Shaping a nanobody against a Hint domain protein

A tryptophan, with its broad two-ring side chain, stands out among the mostly small or greasy residues of this site. The target is a Hedgehog/Intein (Hint) domain-containing protein from Rhodobacterales, possibly just one domain of it, and the binder is a nanobody.

Target sequence: MKRPFQHHGETLNGPLAHGFAVIPDDVNPLPVTTRAVHLGGGGDLKVTFVSGDEVTLQNLASGWHPLRLSKVWQTGTTAAAIVGGW

Starting nanobody: EVQLVESGGGTVQPGGSLRLSCEVSGTSFRIFYMGWDRQAPGKQRELVATITNNGRTSYADSVKGRFAISRDKDKNTVYLEMNNLKPEDTAVYYCDVFAFILSAGEFGESWGQGTQVTVSS

Structure prediction before any mutation:
């Protein structure tokens, strides 16, 4: 049920409730779209956003990144221990 | 909520081997990956190796072919077998765990106190 009152909408999307270990894959999309990903080891992350945009995010720090993704590519990804959340 | 106990550190000669272990305990968590970081004096902490809950491993370039990470699925224990050790491997090694904490309904990452590995002639 959507709230009729708008304040802190983007900061109050709710905490992540689900997670899965990401297997970077040039062929297959993610099993579910993410709202964020966690990197155990920082580096480059080649992704497809839910919009369809393909981007290499360079030199990401370890930790959480608020990314709504449909795919994480094997080629172009050097980040490690990637966990998707939704 | 989760607690980590590292062991297996020590002093060895170059070319030697060590096996680190880390036991994860606590209640109501679901692990996504475990791993090892290290920090040498005056250096930044670096990721050494990780293993995900589906078995995917990753290694720092400096240790590939020499170190092997594994886990005991029954005990929530991660191991780091370190072979052909070199003086540049000298560091404090920290166990790393990333999990969903069921009681809190949120993700959490924890590190141990560290175990010293010293490689000297």
């Amino acid at each position: 049920m959507k709230r009729p009152f708008q304040h802190h909408g983007e900061t109050l999307n709710g905490p992540l409730a689900h997670g899965f270990a990401v297997i970077p894959d040039d062929v297959n999309p993610l099993p579910v779209t993410t709202r964020a990903v966690h990197l155990g080891g920082g580096g480059d992350l080649k992704v497809t956003f839910v919009s369809g945009d393909e981007v290499t995010l360079q030199n990401l720090a370890s930790g959480w990144h608020p990314l709504r993704l449909s795919k994480v590519w094997q080629t172009g990804t050097t980040a490690a221990a990637i966990v998707g959340g939704w | 909520e989760v607690q980590l106990v590292e062991s297996g550190g020590g002093t060895v000669q170059p070319g030697g081997s060590l096996r680190l272990s880390c036991e994860v305990s606590g209640t109501s968590f679901r692990i996504f990956y475990m791993g090892w970081d290290r920090q040498a004096p005056g250096k930044q902490r670096e990721l050494v190796a990780t293993i995900t809950n589906n078995g995917r491993t990753s290694y720092a370039d400096s240790v590939k072919g020499r170190f092997a990470i594994s886990r005991d699925k029954d005990k929530n224990t991660v191991y780091l077998e370190m072979n052909n050790l070199k003086p540049e491997d000298t560091a404090v090694y920290y166990c790393d765990v990333f999990a969903f904490i069921l009681s809190a309904g949120e993700f959490g990452e924890s590190w141990g106190q560290g175990t010293q590995v010293t490689v000297s002639s």

Every structure and outcome here is computed, and none is measured in an assay. Numbering runs sequentially along each chain, with no antibody scheme. Each round modifies the best design so far and is compared with it, and only improvements carry forward. Swapped residues belong to the nanobody, and the residues they touch belong to the target.

We begin with Ser58 to His in CDR2 and Phe98 to Leu in CDR3. The serine grazes the target's Ala80, while the phenylalanine rests on His38, Trp64 and Val83. Is the pair beneficial, detrimental or neutral? Prediction: Neutral, so the starting design stays. His58 settles against Ala80 and the nanobody's Glu109 gains a hydrogen bond to His38, but Leu98 misses Trp64 and the nanobody's Tyr33 and Phe107 lose some packing. Gains and losses may cancel.

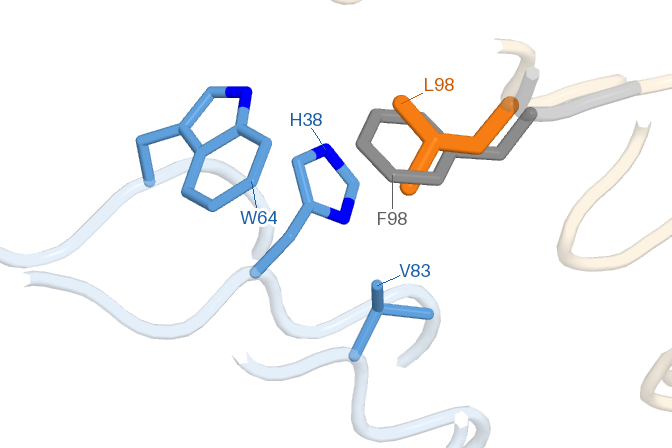
Phe98 to Leu beside His38, Trp64 and Val83, with the old side chain gray, the new one orange and target residues blue. These views use one predicted model apiece and draw its polar contacts as dashes; the text counts only contacts that most of the models share.

Next come Arg30 to Phe in CDR1 and Phe107 to Leu in CDR3. Arg30 brushes the target's Gly19, and Phe107 covers Leu16, Gly19 and Trp64. How is the favourability of binding affected? Prediction: It goes down. The complex can no longer be modelled reliably. Leucine may cover the patch less well than a ring, though either swap could be responsible.

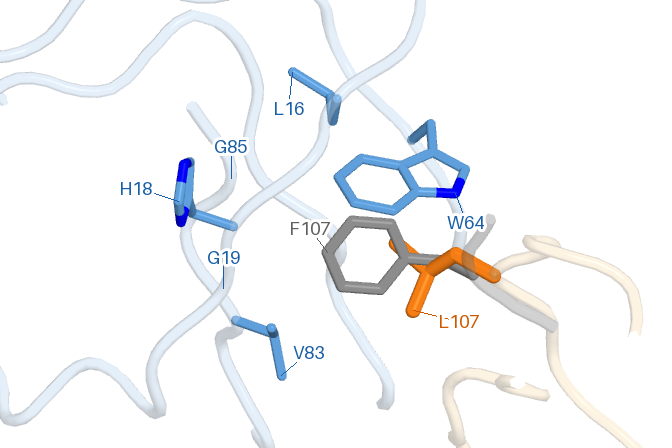
Phe107 to Leu, laid onto the earlier pose, near Leu16, Gly19 and Trp64.

Should Arg30 to Ser with Phe100 to Val be avoided? Arg30 skims the target's Gly19, and Phe100, in CDR3, leans on Ala17. Prediction: Yes, binding drops sharply. The nanobody's placement becomes uncertain, perhaps because both shorter side chains fall short of the target.

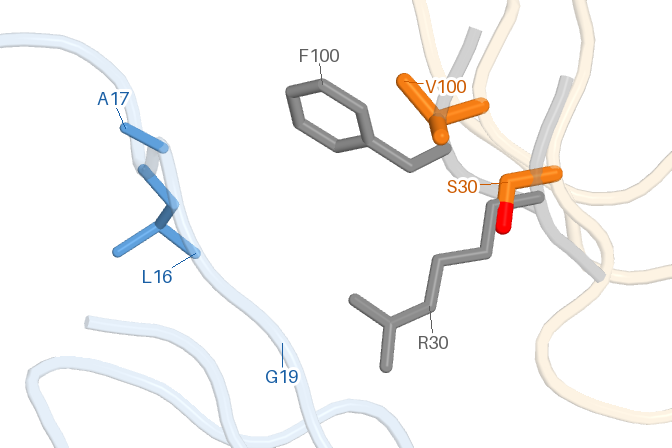
Phe100 to Val and Arg30 to Ser, laid onto the earlier pose, near Leu16, Ala17 and Gly19.

Asn54, in CDR2, sits against the target's Ile23. What does Asn54 to Asp do to affinity? Prediction: It lowers it, and no dependable pose emerges. The two side chains are nearly the same shape, so the likely cost is putting a negative charge beside a greasy residue.

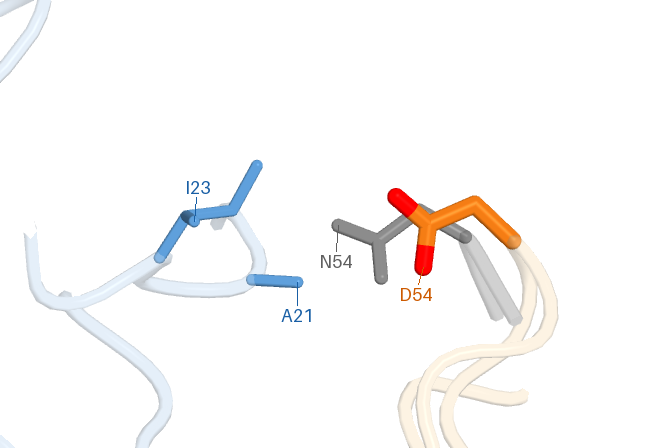
Asn54 to Asp near Ala21 and Ile23.

Now take Asn54 to Trp with Phe98 to Tyr, changing the residue on the target's Ile23 and the ring on His38, Trp64 and Val83. Which label fits: beneficial, detrimental or neutral? Prediction: Strongly detrimental. With the pose in doubt, we can only guess that tryptophan crowds its spot or that tyrosine's hydroxyl is awkward to bury.

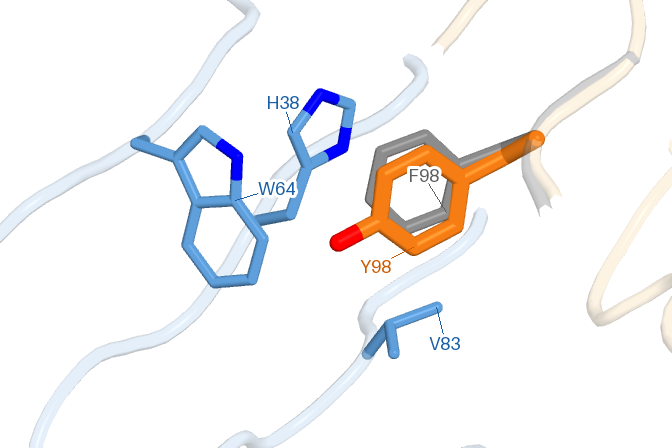
Phe98 to Tyr, laid onto the earlier pose, beside His38, Trp64 and Val83.

Phe32, in CDR1, lies across the target's Gly19, Phe20 and Val83. How does the favourability of binding respond to Phe32 to Ile? Prediction: It falls, and the binding arrangement becomes unclear. Isoleucine is also greasy, so shape probably matters. Glycine leaves backbone exposed, which a flat ring can cover better than a branched chain.

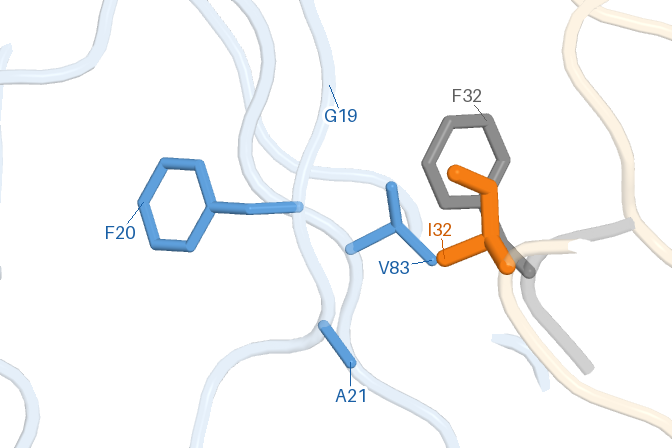
Phe32 to Ile near Gly19, Phe20, Ala21 and Val83.

Is Phe98 to Leu with Glu109 to Ser a pairing to avoid? Both are in CDR3, where Phe98 meets the target's His38, Trp64 and Val83, and Glu109 just reaches His38. Prediction: Yes, binding drops steeply, with no trustworthy pose. Leu98 was tolerated when Glu109 could hydrogen bond to His38, so shrinking both may leave that histidine poorly supported.

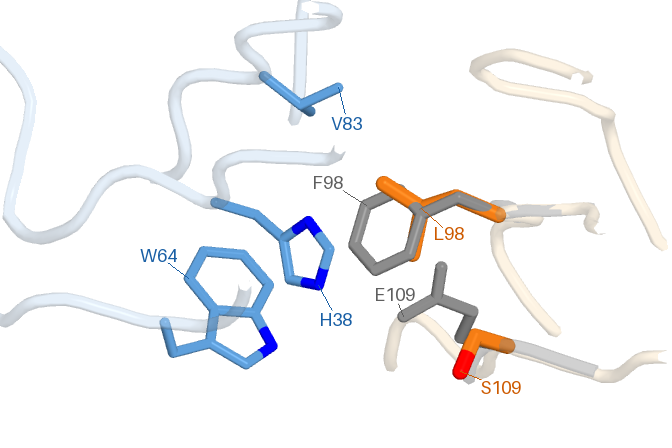
Phe98 to Leu and Glu109 to Ser, laid onto the earlier pose, near His38, Trp64 and Val83.

This round combines Phe100 to Leu and Phe107 to Gly. The first ring touches the target's Ala17, and the second Leu16, Gly19 and Trp64. What happens to affinity? Prediction: It falls a long way, and the nanobody finds no clear seat. Losing both rings probably strips away greasy contact, and glycine may also loosen the loop.

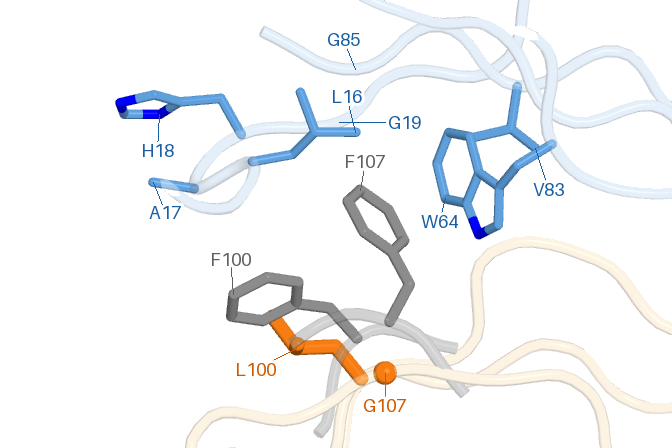
Phe107 to Gly and Phe100 to Leu, laid onto the earlier pose, with Leu16, Ala17 and Trp64 among their neighbours.

Arg56, in CDR2, lightly touches the target's Val22, Ile23 and Pro24. Is Arg56 to Ser, together with Phe98 to Leu over His38, Trp64 and Val83, beneficial, detrimental or neutral? Prediction: Detrimental. The modelled complex is unreliable. Arginine's long stem may supply useful contact, although the two swaps cannot be separated.

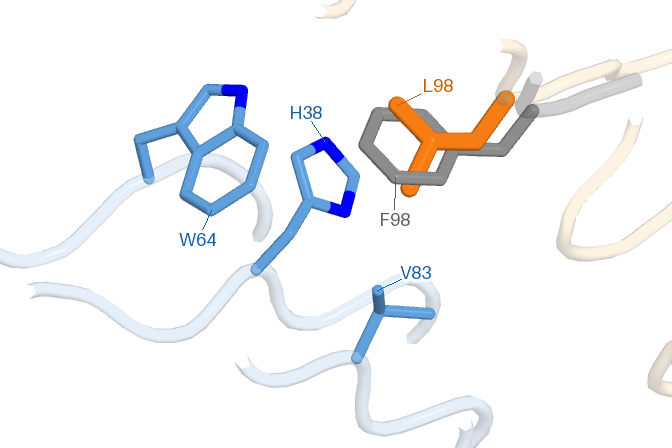
Phe98 to Leu beside His38, Trp64 and Val83.

Consider Thr52 to Glu with Ser58 to His, both in CDR2, where the old residues only graze the target's Ala81 and Ala80 respectively. How is the favourability of binding affected? Prediction: It goes up, making this the best design so far. Glu52 now presses on Ala81 and His58 on Ala80. Longer side chains plausibly close the gap to these small alanines.

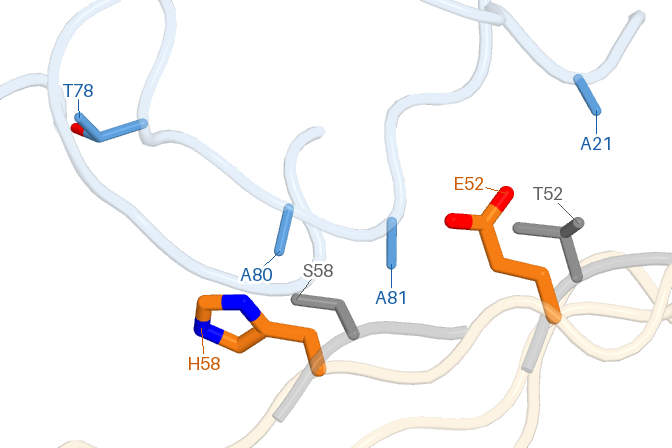
Thr52 to Glu and Ser58 to His near Ala21, Thr78, Ala80 and Ala81.

Thr50, also in CDR2, rests on the target's Ala81. Should Thr50 to Val be avoided? Prediction: No, it boosts binding, and Val50 is kept. It holds the Ala81 contact, while the nanobody's Phe107 gains Gly85 and its Tyr33 loses Val83. Valine trades threonine's hydroxyl for a methyl, which likely suits a nonpolar neighbour.

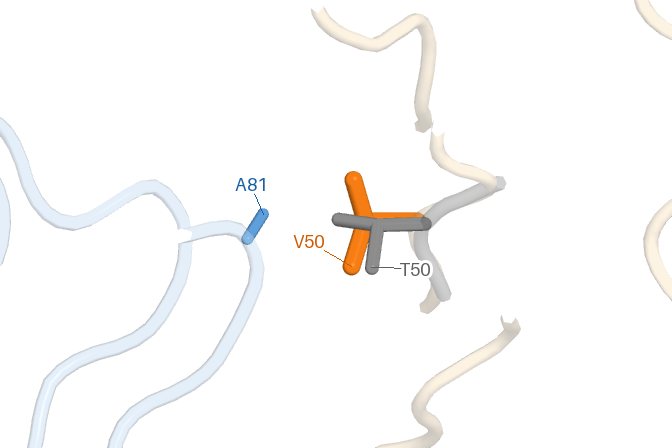
Thr50 to Val beside Ala81.

What does Phe98 to Leu with Phe100 to Thr do to affinity? These rings meet the target's His38, Trp64 and Val83 in one case and Ala17 in the other. Prediction: It lowers it greatly, leaving the pose unresolved. Small, polar threonine seems a poor stand-in for Phe100, though Leu98 may share the cost.

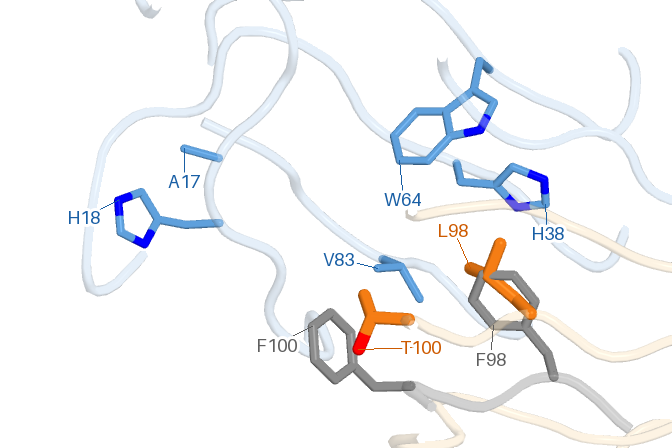
Phe98 to Leu and Phe100 to Thr near Ala17, His18, His38, Trp64 and Val83.

In CDR3, Gly105 brushes the target's Leu16 and Gly108 makes no lasting contact. How would you label Gly105 to Ser with Gly108 to Ser? Prediction: Beneficial, and both carry forward. Ser105 adds only a faint touch on Ala17 and Ser108 still has no steady partner, so contacts explain little. Replacing flexible glycines may steady the loop.

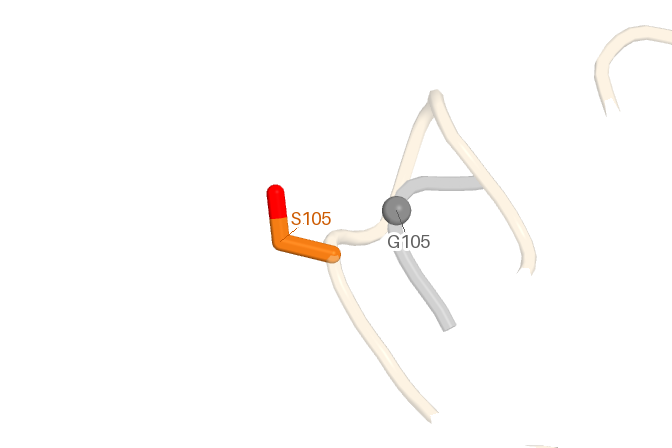
Gly105 to Ser, with no target residue close enough to draw.

Now Phe98 to Leu comes with Glu109 to His. Phe98 lies on the target's His38, Trp64 and Val83, and Glu109 by now hydrogen bonds to His38. Which way does the favourability of binding move? Prediction: Up, and both swaps stay. Leu98 gives up Trp64, but His109 both hydrogen bonds to His38 and packs against it, and the nanobody's Phe107 gains Val83. The new ring may compensate for the lost one.

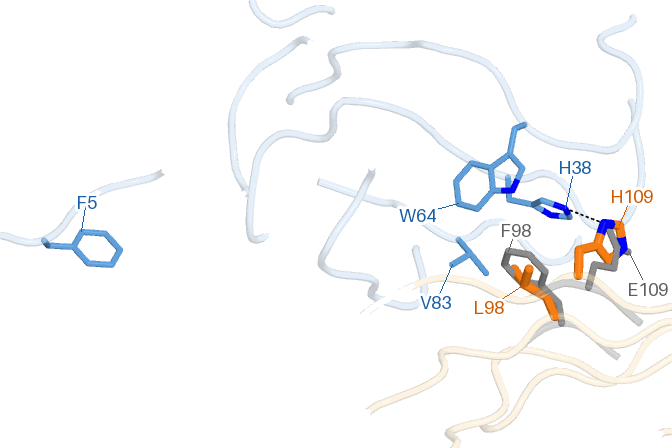
Phe98 to Leu and Glu109 to His near Phe5, His38, Trp64 and Val83.

Should we steer clear of Glu52 to Ser with Ser105 to Gly? Glu52 presses on the target's Ala81, and Ser105 skims Leu16 and Ala17. Prediction: Yes, binding drops heavily. Ser52 hardly reaches Ala81 and Gly105 grazes only Leu16. Elsewhere, the nanobody's Arg30 loses a hydrogen bond to the Gly19 backbone, Phe100 loses His18 and Phe107 loses Gly85, suggesting a wider shift in fit.

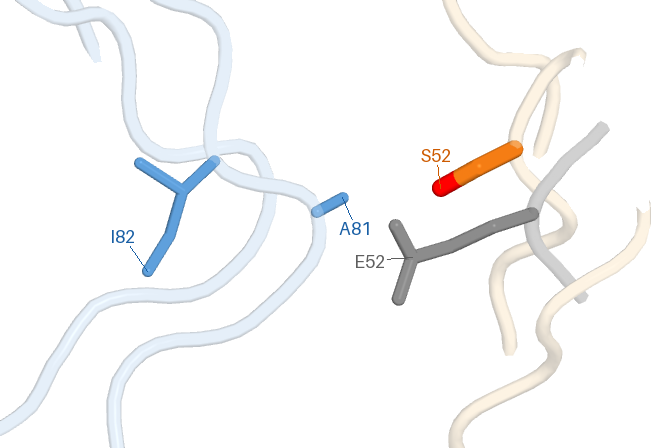
Glu52 to Ser near Ala81 and Ile82.

In the best design so far, Arg30 hydrogen bonds to the target's Gly19 backbone, and Phe107 spans Leu16, His18, Gly19, Trp64, Val83 and Gly85. What do Arg30 to Asn and Phe107 to Pro do to affinity? Prediction: They lower it sharply, and no convincing pose remains. Asparagine may be too short for that bond, while proline covers little and could bend the loop.

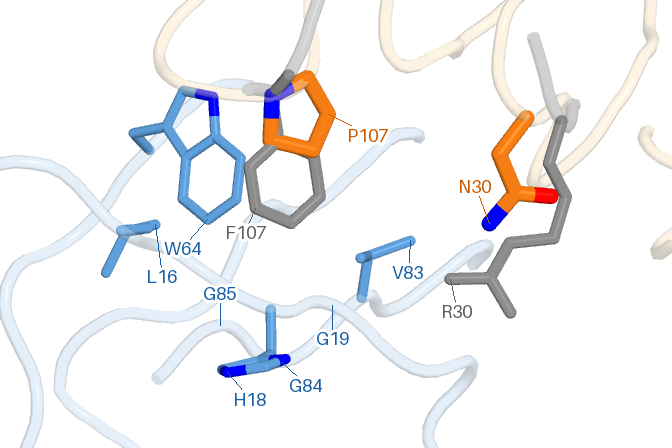
Phe107 to Pro and Arg30 to Asn, with Leu16, Gly19, Trp64 and Val83 among their neighbours.

Phe32 to Ile returns, alongside Ile101 to Met in CDR3. Phe32 still covers the target's Gly19, Phe20 and Val83, while Ile101 has no regular partner. Beneficial, detrimental or neutral? Prediction: Very detrimental, with the placement uncertain. Ile32 is the likelier cause, having been unfavourable alone, but Met101 may contribute.

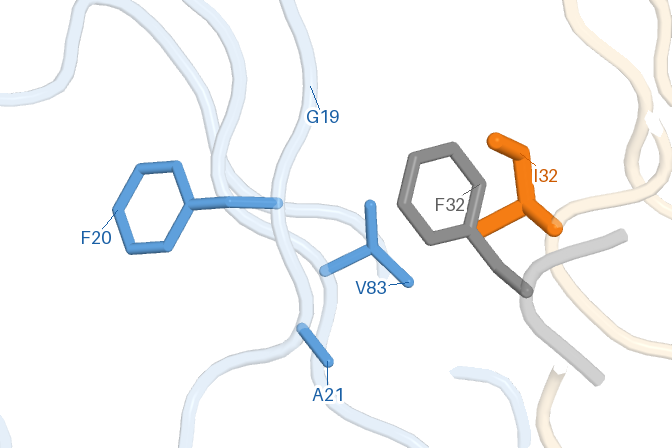
Phe32 to Ile near Gly19, Phe20, Ala21 and Val83.

How is the favourability of binding affected by Glu52 to Thr with His109 to Gln? Glu52 rests on the target's Ala81, and His109 both packs against and hydrogen bonds to His38. Prediction: It goes down a great deal. Thr52 still meets Ala81 and Gln109 keeps the hydrogen bond, but the packing on His38 disappears. So do the links from Arg30 to Gly19, Phe100 to His18 and Phe107 to Gly85. The ring at 109 may help seat the nanobody, though this round does not isolate it.

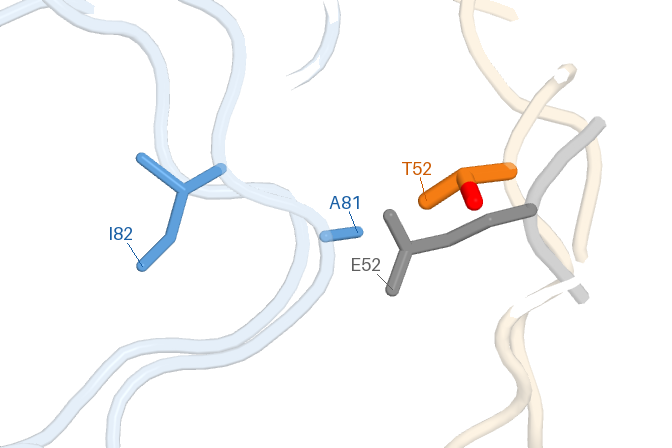
Glu52 to Thr near Ala81 and Ile82.

The best design overall carries Thr50 to Val, Thr52 to Glu, Ser58 to His, Phe98 to Leu, Gly105 to Ser, Gly108 to Ser and Glu109 to His. It is predicted to bind far better than the start, with a confidently modelled interface.

Final nanobody: EVQLVESGGGTVQPGGSLRLSCEVSGTSFRIFYMGWDRQAPGKQRELVAVIENNGRTHYADSVKGRFAISRDKDKNTVYLEMNNLKPEDTAVYYCDVLAFILSASEFSHSWGQGTQVTVSS

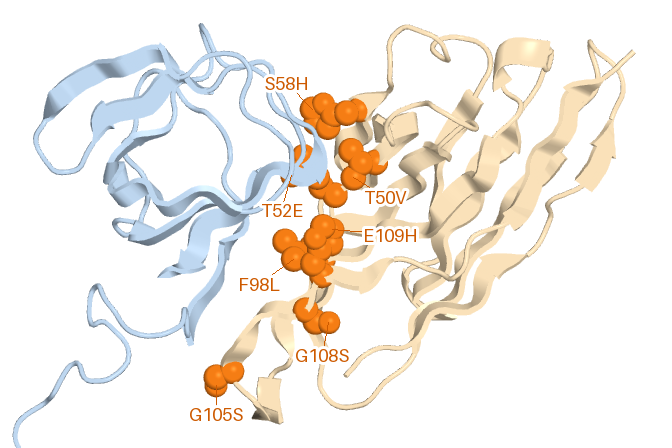
The final complex, with the target pale blue, the nanobody pale orange and the changed side chains as orange spheres.

So what does this target want? The predictions favour aromatic rings over its greasy, glycine-rich face: the nanobody's Phe32 on Gly19, Phe20 and Val83, Phe100 on Ala17 and His18, and Phe107 stretching from Leu16 to Trp64 and Gly85. Around the target's His38, they favour keeping Tyr33 and pairing Leu98 with His109, which offers both a ring and a hydrogen bond. At Ala80 and Ala81, they favour nonpolar Val50 and the reach of Glu52 and His58. Long arginines remain at 30, for the Gly19 backbone, and at 56, for Ile23, with serines at 105 and 108 in CDR3.

The predictions argue against isoleucine at 32 and aspartate at 54, each unfavourable alone. They also discourage shrinking Phe100, Phe107, Glu52 or either arginine, and using Leu98 with a small residue at 109, though that evidence comes only from paired swaps.